# Designing a minibinder against the flagellar chaperone FliS

A single tryptophan sits on a helix of FliS, a flagellar secretion chaperone from Gammaproteobacteria. Our 65-residue helical minibinder is modelled against the surface around it. All structures and effects described here come from computation and are unverified by experiment.

Target: MDIRTQNALRQYQSVNVDATAAIASPHRLVQMLFEGGLERLASAKGHLERSEVIPKSEMIGKAVGIINGLREGLNFEAGGELAINLDRVYDYLQRRLLEANLKNDIGMIDEVAARLTELKTAWDEIGPQTSTAPIEGEPGEINSTA

Starting binder: RLRRLRRRYLELKEELERSKDEGDSETLEDLVDIYETFMYYVEQGIPVEEVAFNPEFLRALARRR

Here is the predicted structure of the unmutated complex.
């Protein structure tokens, strides 16, 4: 990869992240972290399936860092028990990923990805998909069976 | 929305019941509790994104680059 291509990719990535983060809603910021973490885990799994240990470790490290961002962003004062429970899950997932990395264990990567997906699923349901949100959802979708 | 949360919650509770005799159910217990809290906050109209994370810290972290 030549220097011009490498610089363009890095500059594109940097500008895109900064602009998105600067205007993204708090809900969207958390969505972006979940998405980024899951993408890294999928890449790590793919690398491990191909016995590409160094890139696998790199992707796991990035996923651990993203989970750390989720933890640092928790609001323990206002979030109370929810923040405590989230932090406990995140702590386990980070420790599990480090273990998966040491043991080259795809099953552990899958376990962490499944748990992040459950968290992301819940998170996606609470807010609007991509915009600033009233907490109440869109009208006309409320339909529950007794 | 609440319907989907409740469906996933019930599926997680079933998974927890199947795994309670195994060793690794603590994370599932925490996930069930998180889903319960999310459903409660939606029902009460609590803006969970204000409660679950510190947006000023996340915004600052994203801008440090």
């Amino acid at each position: 990869m030549d220097i011009r291509t490498q610089n363009a990719l890095r500059q594109y990535q940097s500008v895109n992240v900064d602009a998105t983060a600067a205007i993204a809603s708090p809900h969207r910021l958390v969505q972006m972290l979940f998405e980024g973490g899951l993408e890294r885990l999928a890449s790590a799994k793919g690398h491990l399936e191909r016995s590409e240990v160094i890139p696998k470790s790199e992707m796991i490290g990035k996923a651990v860092g993203i989970i750390n961002g989720l933890r640092e962003g928790l609001n323990f004062e206002a979030g109370g028990e929810l923040a405590i429970n989230l932090d406990r899950v995140y702590d386990y997932l980070q420790r599990r990923l480090l273990e998966a990395n040491l043991k080259n264990d795809i099953g552990m990567i899958d376990e962490v990805a499944a748990r992040l997906t459950e968290l992301k699923t819940a998170w996606d349901e609470i807010g609007p998909q991509t915009s600033t949100a009233p907490i109440e959802g869109e009208p006309g979708e409320i339909n529950s069976t007794a | 929305r609440l319907r989907r949360l409740r469906r996933r919650y019930l599926e997680l509770k079933e998974e927890l019941e199947r795994s309670k005799d195994e060793g690794d159910s603590e994370t599932l217990e925490d996930l069930v509790d998180i889903y319960e809290t999310f459903m409660y906050y939606v029902e009460q109209g609590i803006p969970v994104e204000e409660v679950a994370f510190n947006p000023e810290f996340l915004r600052a972290l994203a801008r440090r680059r």

Each mutant is made from, and compared with, the running best, initially the starting binder. Substitutions are always in the binder, and the residues they touch belong to FliS.

## The first helix and the loop near the tryptophan

Is binding better after R4V and N54S? Binder Arg4 forms a salt bridge with FliS Glu125, and binder Asn54 makes a backbone hydrogen bond with Gly73.

Result: Not better; predicted binding is about unchanged, so the starting binder stays. Val4 touches Glu125 without the bridge, while Ser54 keeps the backbone bond and meets Asn75. Neither original side chain seems essential.

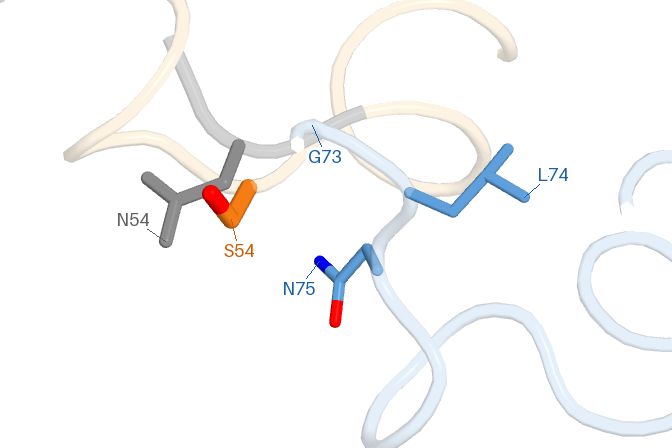
N54S beside FliS Gly73, Leu74 and Asn75, with the old side chain gray, the new one orange and target residues blue. Throughout, dashed lines are the polar contacts of just the one model drawn; some don't hold up in repeat predictions, and the text doesn't count them.

True or false: L28W with F53Y would boost affinity? Binder Leu28 rests on FliS Arg115, and binder Phe53 on Pro26, Val30 and Trp123.

Result: False; predicted affinity stays roughly level, and neither is kept. Trp28 also reaches Glu118. Tyr53 lies among Val30, Leu70, Gly73, Leu74 and Trp123 and hydrogen-bonds to Tyr90. This largely nonpolar pocket appears to accept either ring.

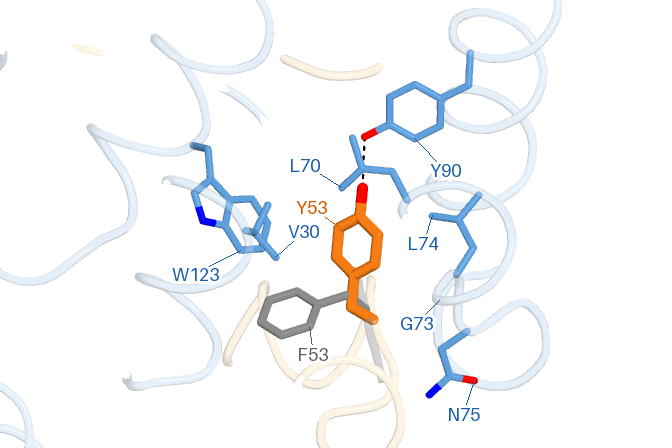
F53Y among FliS Val30, Leu70, Tyr90 and Trp123.

Are L12V, E15D and F53S together affinity-enhancing, affinity-reducing or affinity-neutral? Binder Leu12 touches FliS Glu118, binder Glu15 pairs with Arg115, and binder Phe53 lies against Trp123.

Result: Affinity-reducing, by prediction. Val12 keeps its contact, but Asp15 loses the salt bridge and sits near the like-charged Glu118, while Ser53 only grazes the pocket. Either repulsion or lost burial could be responsible.

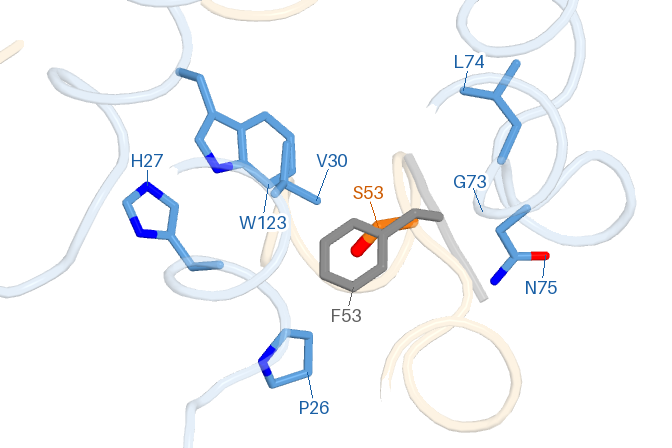
F53S near FliS Pro26, Val30 and Trp123.

## The helices facing Ala122 and Arg88 of FliS

Is binding better after L5I and Y35A? Binder Leu5 touches FliS Ala122. Binder Tyr35 lies against Glu118 and Ala122 and hydrogen-bonds to their backbones.

Result: No, it is predicted to be worse. Ile5 moves to Glu125 and Ile126, and Ala35 has no lasting contact. Losing both the ring and its hydroxyl is the likelier cause, though that substitution is not tested alone.

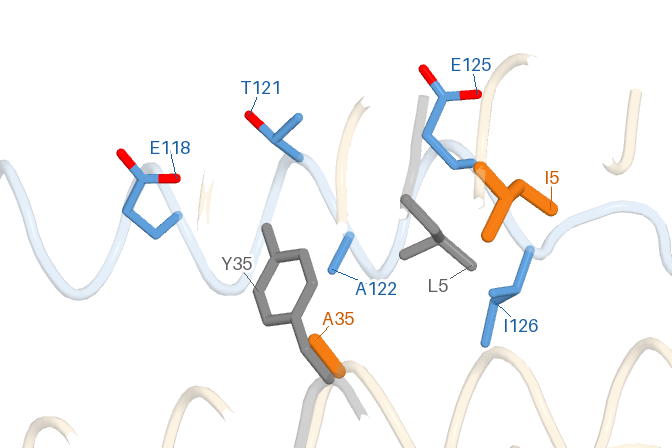
L5I and Y35A beside FliS Glu118, Ala122, Glu125 and Ile126.

True or false: R1K, D30Q and F38N would raise affinity? Binder Arg1 brushes FliS Glu125 and Ile126. Binder Asp30 touches Val89 and pairs with Arg88, and binder Phe38 nestles among Leu82, Ala122, Trp123 and Ile126.

Result: False; computed affinity goes down. Lys1 remains peripheral, Gln30 loses the salt bridge, and Asn38 keeps only Ile126. A small polar amide probably fills this hydrophobic patch poorly, and the missing charge may add to the cost.

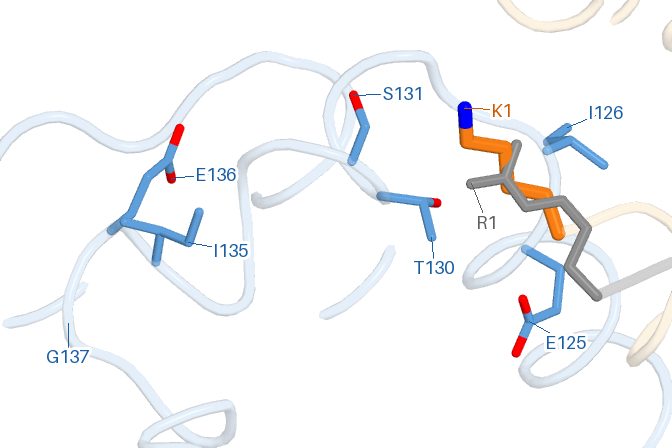
R1K near FliS Glu125 and Ile126.

## The third helix and its neighbours

How would you categorise the effect of P47R, V48L and V51I on affinity? Binder Pro47 has no regular partner, and binder Val48 touches FliS Ile126. Binder Val51 meets Ala78 and makes a backbone bond with Gly79.

Result: Affinity-reducing in the model. All three positions keep the same partners, or lack of them, so their contacts do not explain the drop.

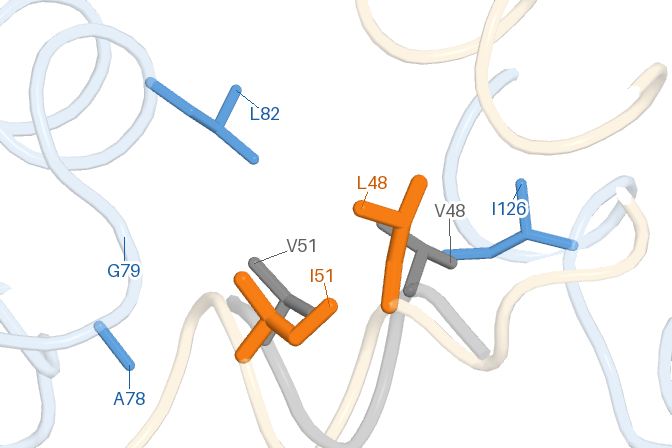
V51I and V48L near FliS Ala78, Gly79 and Ile126, with the old binder overlaid on the new pose.

Is binding better after L31Y and E50I? Binder Leu31 lies against FliS Arg115 and Leu119, and the backbone of binder Glu50 hydrogen-bonds to Asn75.

Result: Not better; modelled binding is about the same, and neither is kept. The binder shifts. Tyr31 adds Val89, Glu118 and a bond to the Arg115 backbone, while Ile50 reaches the target's Ala8, Leu9 and Tyr12. Losses elsewhere, including binder Tyr35's bond to Ala122, may offset these gains.

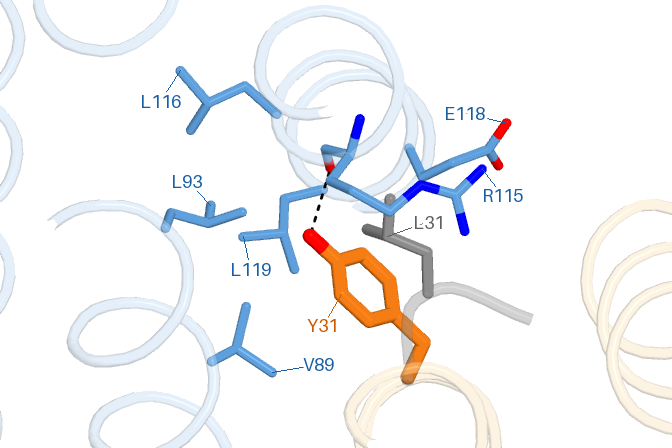
L31Y among FliS Val89, Arg115, Glu118 and Leu119.

True or false: V48Q with P55Q would boost affinity? Binder Val48 rests on FliS Ile126, and binder Pro55 on Pro26.

Result: False; predicted affinity falls. The model cannot place this mutant reliably, so its contacts are unknown. Polar glutamines may suit these nonpolar partners poorly.

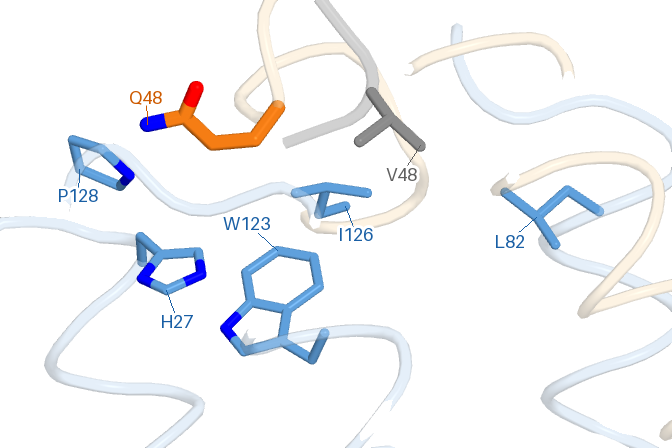
V48Q near FliS Trp123 and Ile126.

## The C-terminal loop and helix

Are F53D and L61I together affinity-enhancing, affinity-reducing or affinity-neutral? Binder Phe53 occupies the pocket by FliS Val30 and Trp123, while binder Leu61 skims Gly69.

Result: Affinity-reducing, as computed. Ile61 contacts Leu33 and Gly69, but Asp53 leaves the pocket to hydrogen-bond with Asn75. The binder shifts and loses its backbone bonds to Gly73 and Gly79. As with serine, a small polar group seems a poor replacement for the ring.

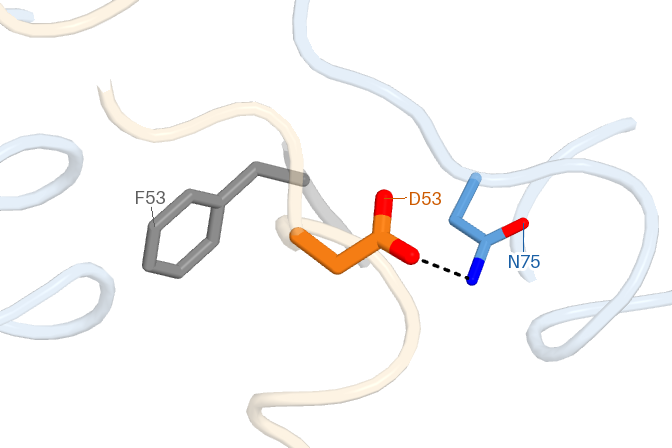
F53D beside FliS Asn75, with the old binder overlaid on the new pose.

Is binding better after G23Q and F57W? Binder Gly23 makes no persistent contact, and binder Phe57 lies against FliS Glu72 and Gly73.

Result: Better, yes, by prediction, and this mutant becomes the running best. Gln23 reaches Tyr92, while Trp57 keeps Gly73 and trades Glu72 for Leu33. The larger ring plausibly buries more nonpolar surface, but either substitution could supply the gain.

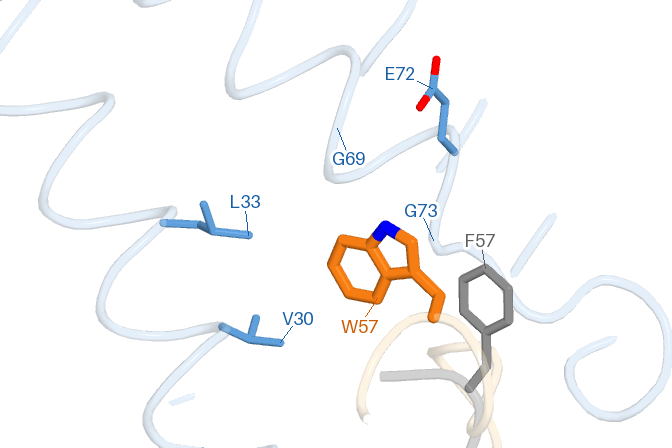
F57W near FliS Leu33, Glu72 and Gly73.

True or false: A52G with R65Y would increase affinity? Binder Ala52 makes a backbone bond with FliS Asn75, and binder Arg65 just reaches Gln13.

Result: False; expected affinity drops. Gly52 keeps the bond, and Tyr65 only brushes Leu33, Gly69 and their neighbours. The pose moves, costing binder Arg8 its salt bridge to Glu118 and binder Glu50 its bond to Asn75. Glycine's flexibility may loosen this segment.

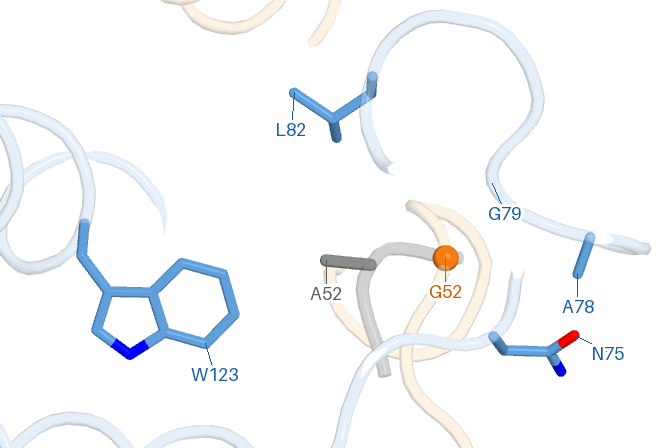
A52G near FliS Asn75, Ala78 and Trp123.

## The rim and the central helix

How would you categorise the effect of R4E, D33Y and E49S on affinity? Binder Arg4 touches FliS Glu125, binder Asp33 grazes Asn85, and binder Glu49 rests on Trp123.

Result: Affinity-enhancing in the model; all three enter the running best. Glu4 and Ser49 keep their partners, while Tyr33 spreads over Glu81 and Asn85. The added surface may help, as may removing an acid near Glu81, but no substitution is isolated.

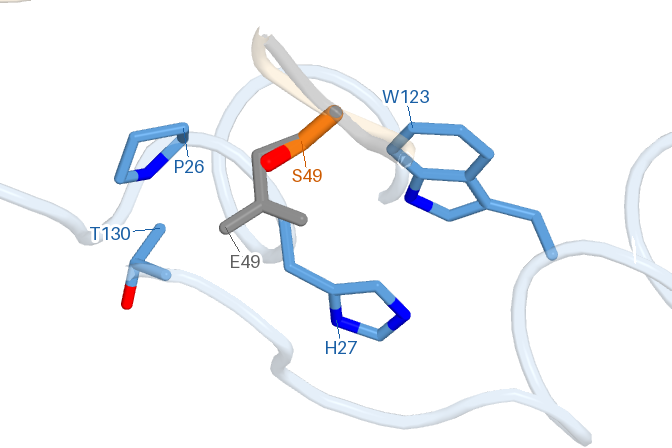
E49S near FliS Pro26, His27 and Trp123.

Is binding better after L31R, S49R and L58F? Binder Leu31 touches FliS Leu119, binder Ser49 touches Trp123, and binder Leu58 touches Pro26.

Result: No, it is predicted to be far worse, and no trustworthy pose emerges. Since tyrosine is tolerated at 31, burying a charge there is a more plausible problem than size. Crowding at 49 or 58 is also possible.

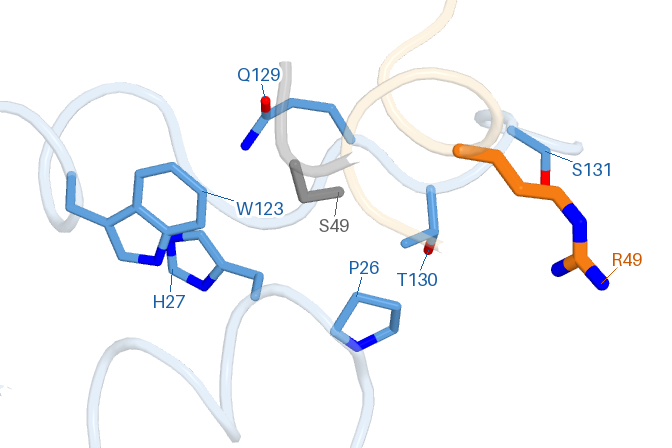
S49R near FliS Pro26, His27 and Trp123, with the mutant overlaid on the earlier design's pose.

True or false: E4L, D30L and A62V would boost affinity? Binder Glu4 touches FliS Glu125. Binder Asp30 meets Val89 and pairs with Arg88, and binder Ala62 skims Ala22 and Leu29.

Result: False; computed affinity falls sharply. Leu4 keeps its contact and Val62 meets Ala21 and Leu33. Leu30 touches Asn85, Arg88 and Val89 but cannot form the salt bridge, echoing D30Q. Binder Phe53 also loses Leu70 and Gly73, and binder Trp57 loses Leu33, so the damage may have several sources.

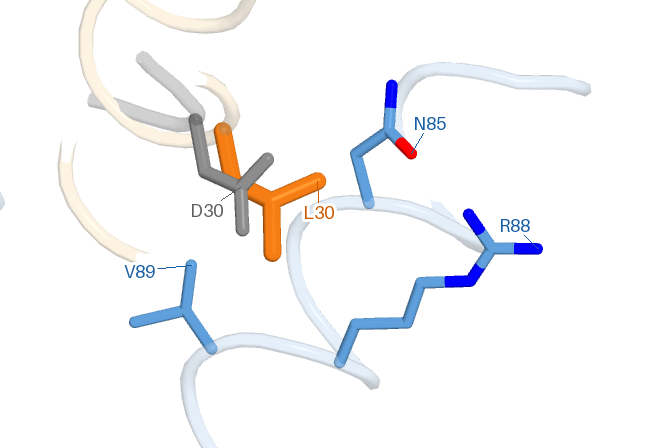
D30L beside FliS Asn85, Arg88 and Val89.

## The N-terminal end

Are E4D, L5K and Q23T together affinity-enhancing, affinity-reducing or affinity-neutral? Binder Glu4, Leu5 and Gln23 touch FliS Glu125, Ala122 and Tyr92, respectively.

Result: Affinity-reducing, by prediction. Asp4 and Lys5 hold no stable contacts, and Thr23 exchanges Tyr92 for a hydrogen bond to Arg115. Binder Arg8 and Glu15 both lose their salt bridges, suggesting that the first helix is dislodged.

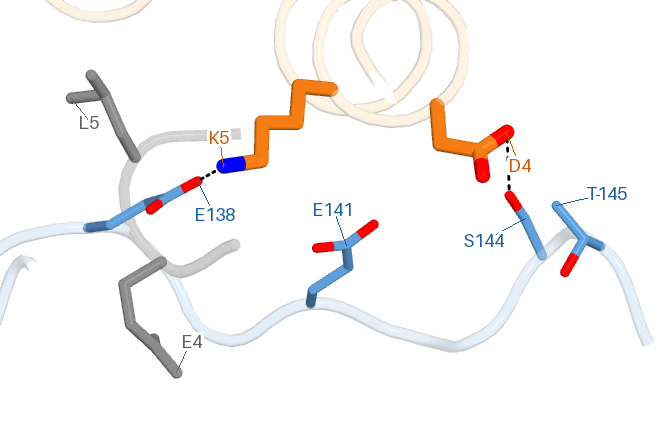
L5K and E4D with FliS Glu138, Glu141, Ser144 and Thr145, the old binder overlaid on the new pose.

Is binding better after R1S, R3E and N54S? Binder Arg1 brushes FliS Glu125, binder Arg3 has no regular partner, and binder Asn54 makes a backbone bond with Gly73.

Result: Better, yes, in the model, giving a new running best. Ser1 hydrogen-bonds to Glu125 through its backbone, Glu3 stays free, and Ser54 keeps its bond. N54S appeared earlier in a neutral mutant, so the gain more likely comes from the N-terminus, where serine and glutamate may also stabilise the start of the helix.

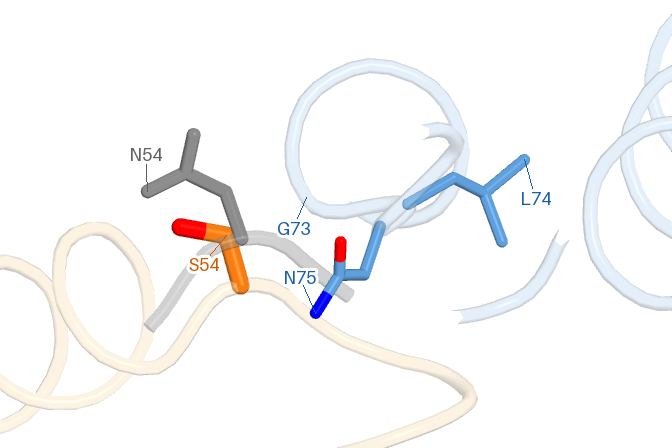
N54S beside FliS Gly73, Leu74 and Asn75.

## What FliS wants from a binder

The overall best carries R1S, R3E, R4E, G23Q, D33Y, E49S, N54S and F57W. Its interface is modelled with confidence, and its predicted binding is far better than the starting binder's.

Final binder: SLEELRRRYLELKEELERSKDEQDSETLEDLVYIYETFMYYVEQGIPVSEVAFSPEWLRALARRR

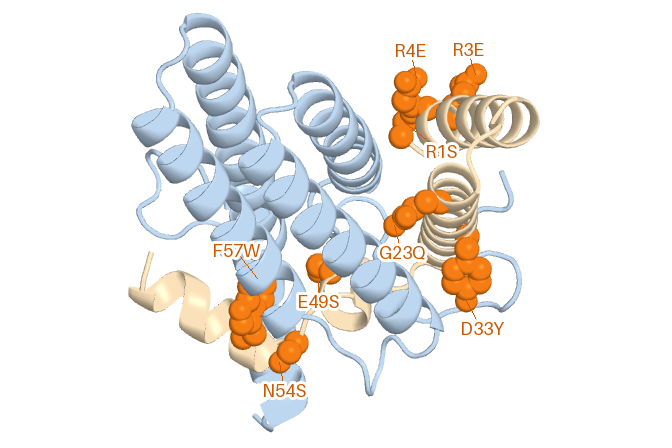
The final complex, with FliS pale blue, the binder pale orange and side chains that differ from the start as orange spheres.

The predictions favor a hydrophobic core built from the binder's Leu5, Leu31, Ile34 and Phe38, covering the target's Leu82, Leu119, Ala122 and Trp123. Binder position 53 suits an aromatic ring in the pocket by Val30 and Trp123, and position 35 a tyrosine that can bond to the target's backbone.

Around this core, they favor keeping the binder's Asp30, Glu15 and Arg8 paired with the target's Arg88, Arg115 and Glu118, and preserving backbone bonds from binder positions 50 to 54 to Gly73, Asn75 and Gly79. The improved designs add the binder's Gln23, Tyr33 and Trp57 at the rim, along with serines at 1 and 49.

They disfavor small polar residues at binder positions 38 and 53, positive charges at 5 and 31, and loss of the acid at 30 or the tyrosine at 35. Every mutant combines substitutions, so each of these preferences remains an inference.